Client: The target is ABC-three component system middle component 7, from Streptococcus.

Target sequence: MKLPNKAVSYKKSILPLFPIILEALQNNDYSPRELYIKLYKKIDSITLFTDAVTCLYALKKIDMNENGMLYYVKTN

Starting minibinder: MSKIQRLFLRLLKLLLNFAFDFKGKVKAAQKKVKKSDKGDKEKMKELEDEEAETDELIKELKKRIKKVEAQ

Backbone model:
Amino acid sequence: MKLPNKAVSYKKSILPLFPIILEALQNNDYSPRELYIKLYKKIDSITLFTDAVTCLYALKKIDMNENGMLYYVKTN
Amino acid sequence: MSKIQRLFLRLLKLLLNFAFDFKGKVKAAQKKVKKSDKGDKEKMKELEDEEAETDELIKELKKRIKKVEAQ
């Protein structure tokens, strides 16, 4: 299967979003909506945003509380 | 279903709700562009592209949710 032709430039990948999302969550807990609004000028697409959040959750760098707020996972 | 699968499912459902809310905002913005000047075809095209992308994201999130629920 062929990858999408425009999918993987640095500007249109999840990699630039990782430090941006993590920095924001180090300062405050946010719902996905609040986080998107906070960072919207730095986000090229909603798909990249949701993929980045999902990936950071899978990497155990962020987590979610019972109120639907995302938060930074501090490691020792 | 394990605790890890339940928490991941909650995340996917939260993101799905976010995607639906976002689609609503895109459609509202489309209505504002239609009510304003007729000459902003570039803005309308951007919003139509964003709506299409959001629809694909919703489909993908639903697919992921079903996959997790089937495990």
């Amino acid at each position: 299967m062929k990858l999408p032709n425009k999918a993987v430039s640095y500007k249109k990948s999840i990699l630039p979003l990782f430090p941006i999302i993590l920095e924001a969550l180090q300062n405050n807990d946010y719902s996905p909506r609040e986080l998107y609004i906070k960072l919207y000028k730095k986000i090229d697409s909603i798909t990249l945003f949701t993929d980045a959040v999902t990936c950071l959750y899978a990497l155990k760098k962020i987590d979610m509380n019972e109120n639907g707020m995302l938060y930074y996972v501090k490691t020792n | 279903m394990s605790k890890i699968q339940r928490l991941f499912l909650r995340l996917l459902k939260l993101l799905l709700n976010f995607a639906f809310d976002f689609k609503g905002k895109v459609k509202a913005a489309q209505k504002k562009v239609k009510k304003s000047d007729k000459g902003d075809k570039e803005k309308m095209k951007e919003l139509e592209d964003e709506e299409a992308e959001t629809d694909e994201l919703i489909k993908e999130l639903k697919k992921r949710i079903k996959k997790v629920e089937a495990q």

Consultant: All the structures and changes in binding discussed here are predictions, not measurements.

Client: The first variant is R64→N, in the binder's second helix, where the arginine only grazes target D51. What happens?

Consultant: It is predicted to be strongly deleterious. No reliable bound arrangement emerges, so new contacts cannot be assigned. A long, positive side chain near that aspartate may matter more than the light contact suggests.

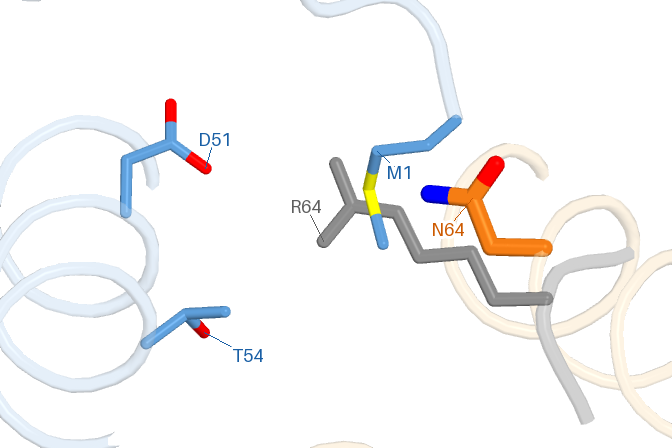
R64→N near target M1, D51 and T54, with the old side chain gray, the new one orange and target residues blue. In every panel, a dashed line is a polar contact in that particular model; the description keeps to bonds found in a majority of the models.

Client: What about R10→D, in the first helix? The arginine rests on target M64 and hydrogen-bonds to the backbone of target N65.

Consultant: Expect a much weaker binder, with no dependable placement. Aspartate is probably too short to cover the methionine, and its side chain cannot donate that hydrogen bond.

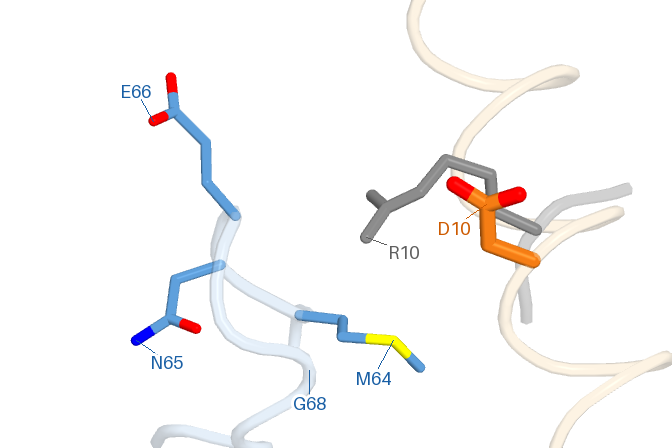
R10→D beside target M64, N65, E66 and G68.

Client: And D21→E? This first-helix aspartate lightly touches target R33.

Consultant: The mutation is predicted to be highly deleterious, leaving the complex uncertain. The charge is unchanged, so perhaps the extra length misplaces it, but so faint a contact explains little.

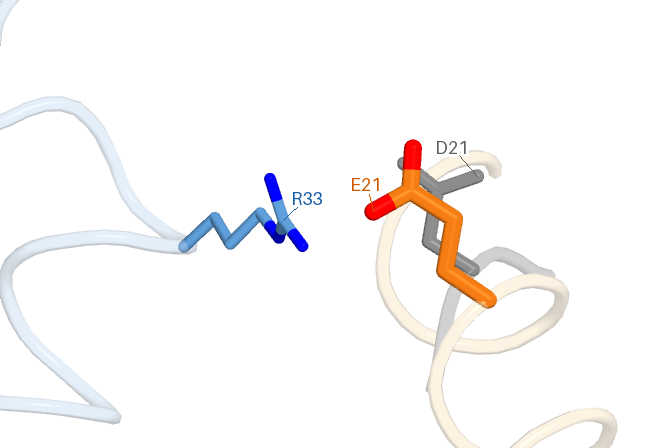
D21→E beside target R33.

Client: Q5, also in the first helix, has no persistent target contact. How does Q5→D fare?

Consultant: This variant is expected to bind far more weakly and cannot be placed with confidence. The contacts do not explain why.

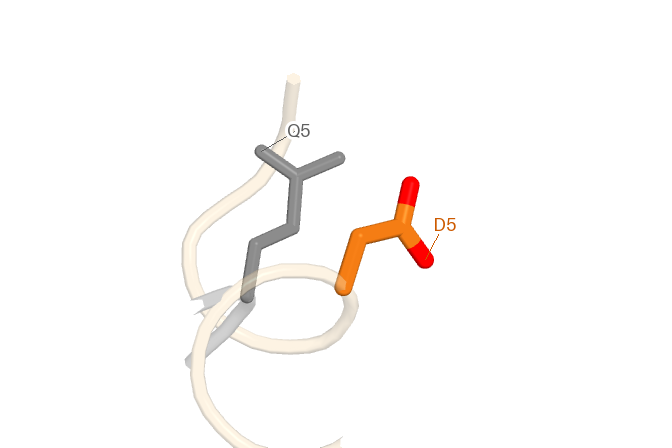
Q5→D, with no target residue near enough to draw.

Client: Next is A19→M, where the first-helix alanine just brushes target I46.

Consultant: A much weaker binder is predicted, without a clear docking position. There may be too little room here for methionine's long side chain.

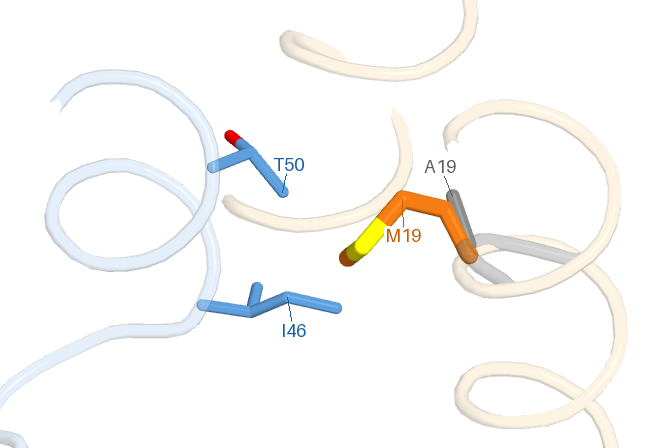
A19→M laid onto the parent's pose, near target I46 and T50.

Client: L57 in the second helix lies against target I46 and T50. What does L57→N do?

Consultant: It is predicted to be severely deleterious, and the binding geometry is unresolved. Polar asparagine is likely a poor substitute for leucine against the isoleucine and the threonine's methyl group.

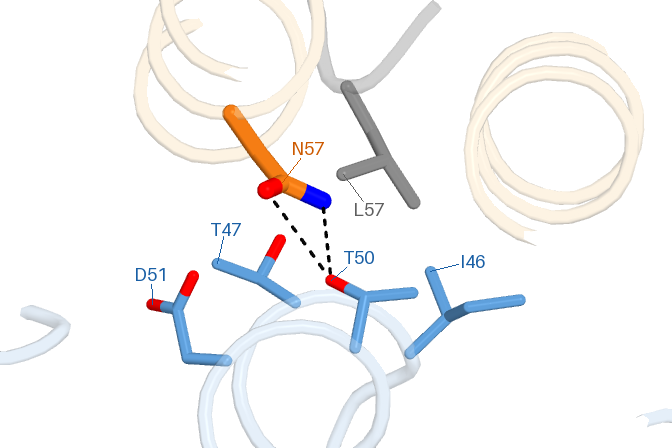
L57→N with target I46, T47, T50 and D51.

Client: On the same helix, E53 hydrogen-bonds to target S45 and T47 and leans on the latter. What about E53→S?

Consultant: Predicted binding falls sharply, with no trustworthy pose. Serine can form hydrogen bonds, but presumably lacks the reach and charge that suit these polar partners.

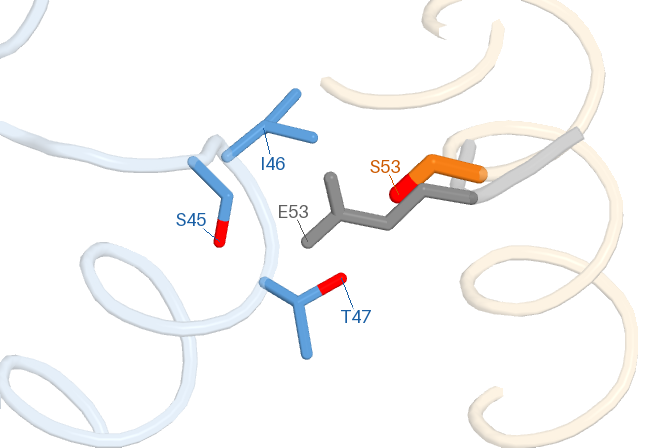
E53→S facing target S45, I46 and T47.

Client: R10→N returns to the arginine that meets target M64 and the N65 backbone. How does it compare with the parent?

Consultant: It is expected to be a far weaker binder, with no settled placement. Neutral asparagine suffers as aspartate does, which points to the loss of arginine's length or positive charge rather than just an added negative charge.

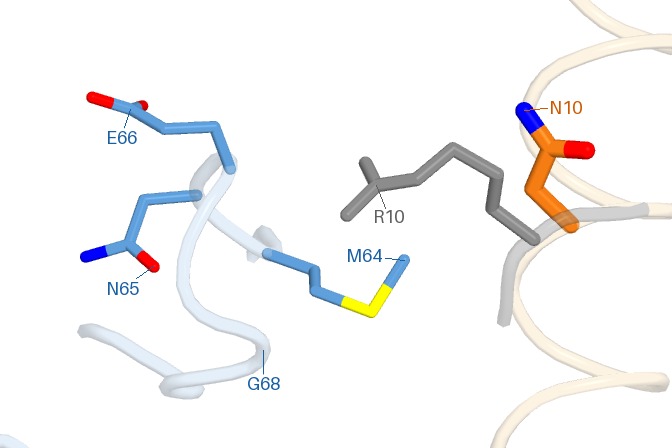
R10→N beside target M64, N65, E66 and G68.

Client: And L14→Y? This first-helix leucine nestles among target P32, M64 and G68.

Consultant: The prediction is strongly deleterious, with no convincing complex. That nonpolar patch seems sized for leucine, and tyrosine's rigid ring and hydroxyl may crowd it.

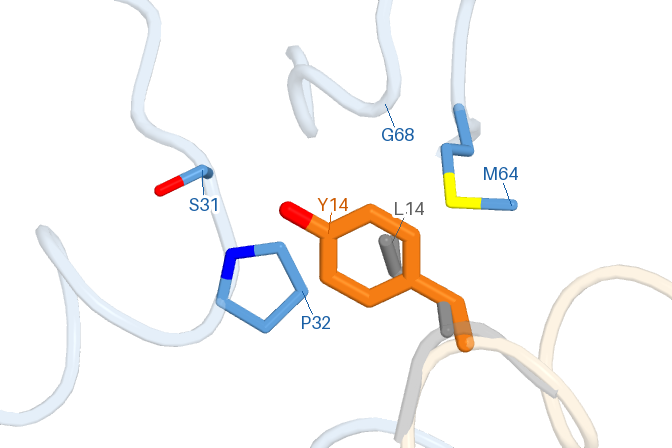
L14→Y among target S31, P32, M64 and G68.

Client: Its neighbor L15 contacts target T50. What follows from L15→T?

Consultant: Much weaker binding is expected, and the binder's position becomes uncertain. Threonine is shorter, more polar and less suited to helices, so both packing and helix stability could suffer.

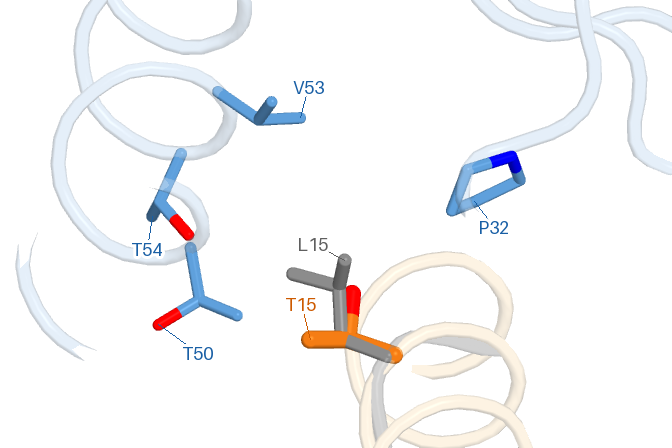
L15→T laid onto the parent's pose, with target P32, T50, V53 and T54.

Client: What of E53→D, at the glutamate that hydrogen-bonds to target S45 and T47?

Consultant: It is predicted to be very deleterious, yielding no reliable interface. Charge alone appears insufficient. Together with the serine variant, this suggests that glutamate's reach matters.

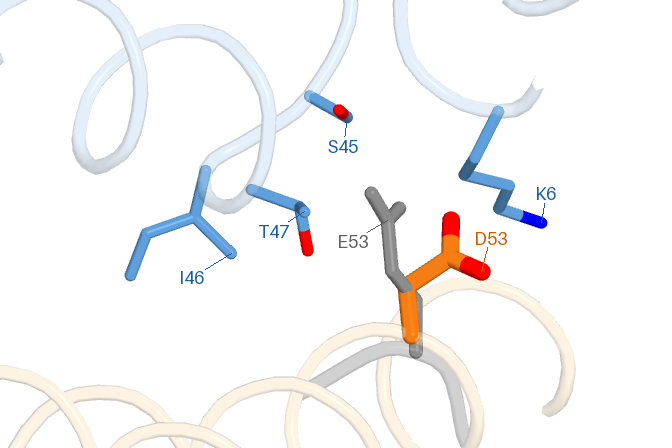
E53→D near target K6, S45, I46 and T47.

Client: D55→S changes a second-helix residue with no persistent target contact. What is the outcome?

Consultant: This mutation is predicted to be beneficial, and the variant becomes the parent. S55 has no steady partner on the target either, but binder E53 gains a hydrogen bond to the backbone of target T47. The benefit may be indirect, through a small adjustment in how the helix sits.

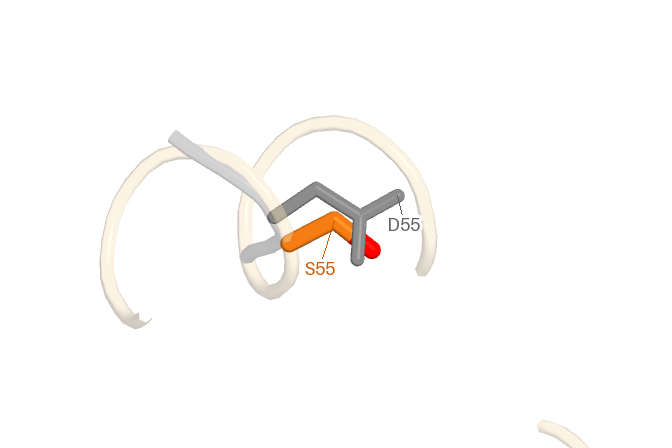
D55→S, with no target residue near enough to draw.

Client: On that parent, what about F22→P? The first-helix phenylalanine presses against target Y36 and I46.

Consultant: The variant is expected to be a much weaker binder, with no credible docking. Proline removes the aromatic ring and a backbone hydrogen-bond donor, probably disturbing both the packing and the helix.

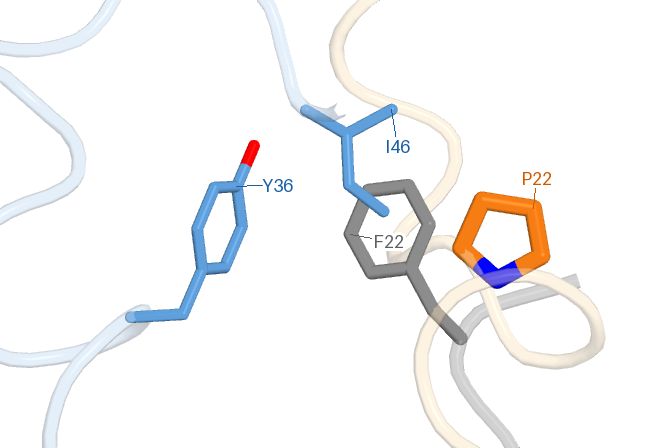
F22→P beside target Y36 and I46.

Client: And L11→K, where the first-helix leucine touches target T54, Y57 and M64?

Consultant: A large deleterious effect is predicted, and no well-defined complex remains. Burying lysine's charge against this mostly nonpolar surface is likely costly.

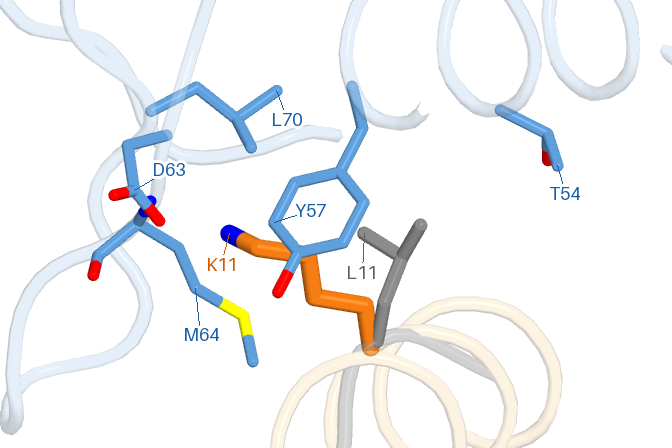
L11→K laid onto the parent's pose, with target T54, Y57, D63, M64 and L70.

Client: F22→H replaces the phenylalanine lying against target Y36 and I46. How does it do?

Consultant: A stronger binder is expected, so H22 joins S55 in the parent. Histidine keeps both contacts and, unlike proline, offers a flat ring on a normal helical backbone. Its smaller, more polar ring may suit this spot, though the unchanged partners do not explain the gain.

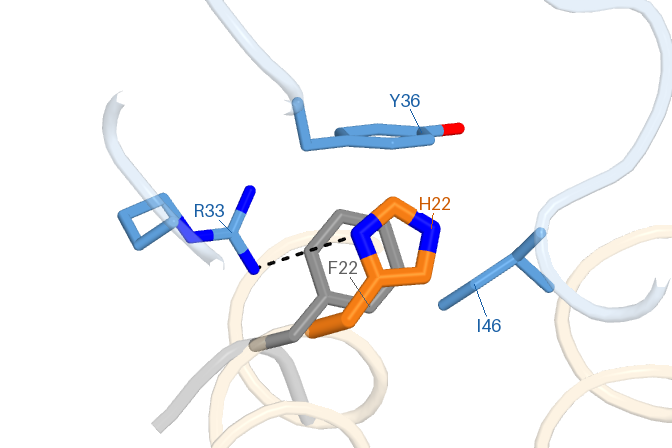
F22→H with target R33, Y36 and I46.

Client: What about L7→R? In the first helix, this leucine's backbone hydrogen-bonds to target Y57.

Consultant: It is predicted to be beneficial and is carried forward. In place of that hydrogen bond, R7 forms a salt bridge with target D63. Binder L11 loses contact with target T54, and binder F18 with target T50, but the new charge pair plausibly outweighs those losses.

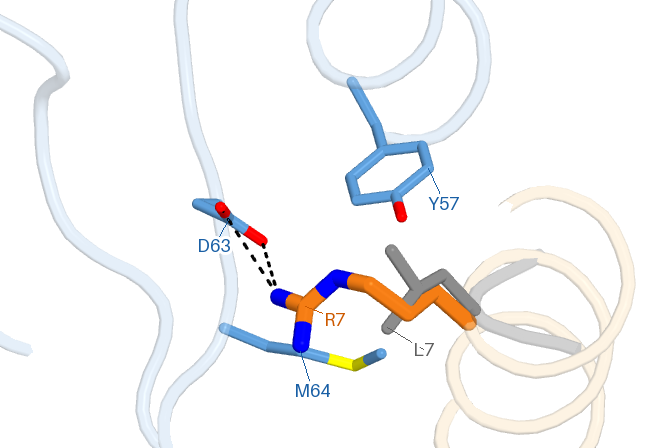
L7→R near target Y57, D63 and M64.

Client: Which design comes out best overall?

Consultant: The one combining D55→S, F22→H and L7→R. It is expected to be a far stronger binder than the start, and its interface is confidently predicted.

Final sequence: MSKIQRRFLRLLKLLLNFAFDHKGKVKAAQKKVKKSDKGDKEKMKELEDEEAETSELIKELKKRIKKVEAQ

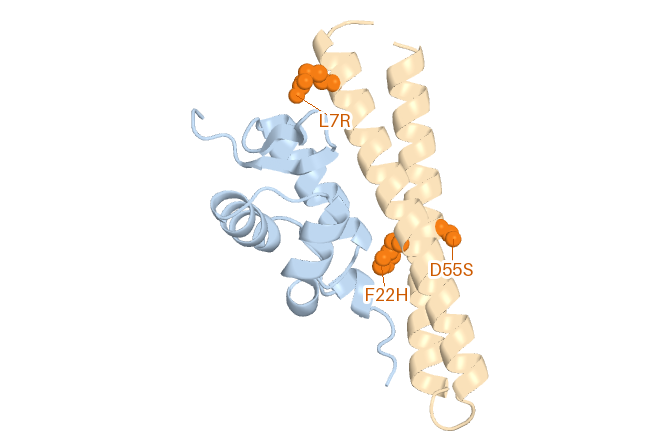
The final complex, with the target pale blue, the binder pale orange and the side chains that differ from the start as orange spheres.

Client: So what does this target want from a binder?

Consultant: The predictions favor a nonpolar stripe along the binder's first helix. F8 covers target T54 and Y57, while L11, L14 and L15 together meet target Y57, M64, G68, P32 and T50. F18 sits among target P32, R33, Y36, I46 and F49, although no variant tests F8 or F18. Binder position 22 suits a flat ring, preferably histidine, against target Y36 and I46. From the second helix, L57 covers target I46 and T50.

Around that core, they favor polar side chains of matching charge and length. Binder R7, D21 and R64 pair with target D63, R33 and D51, respectively. Binder E53 reaches target S45 and T47, and binder R10 lies along target M64. Away from the interface, serine is preferred to aspartate at binder position 55, and glutamine to aspartate at 5.

On the binder, the predictions argue against shortening R10, E53 or R64, lengthening D21, adding bulk at 14 or 19, putting polar or charged residues at 11, 15 or 57, and placing proline at 22.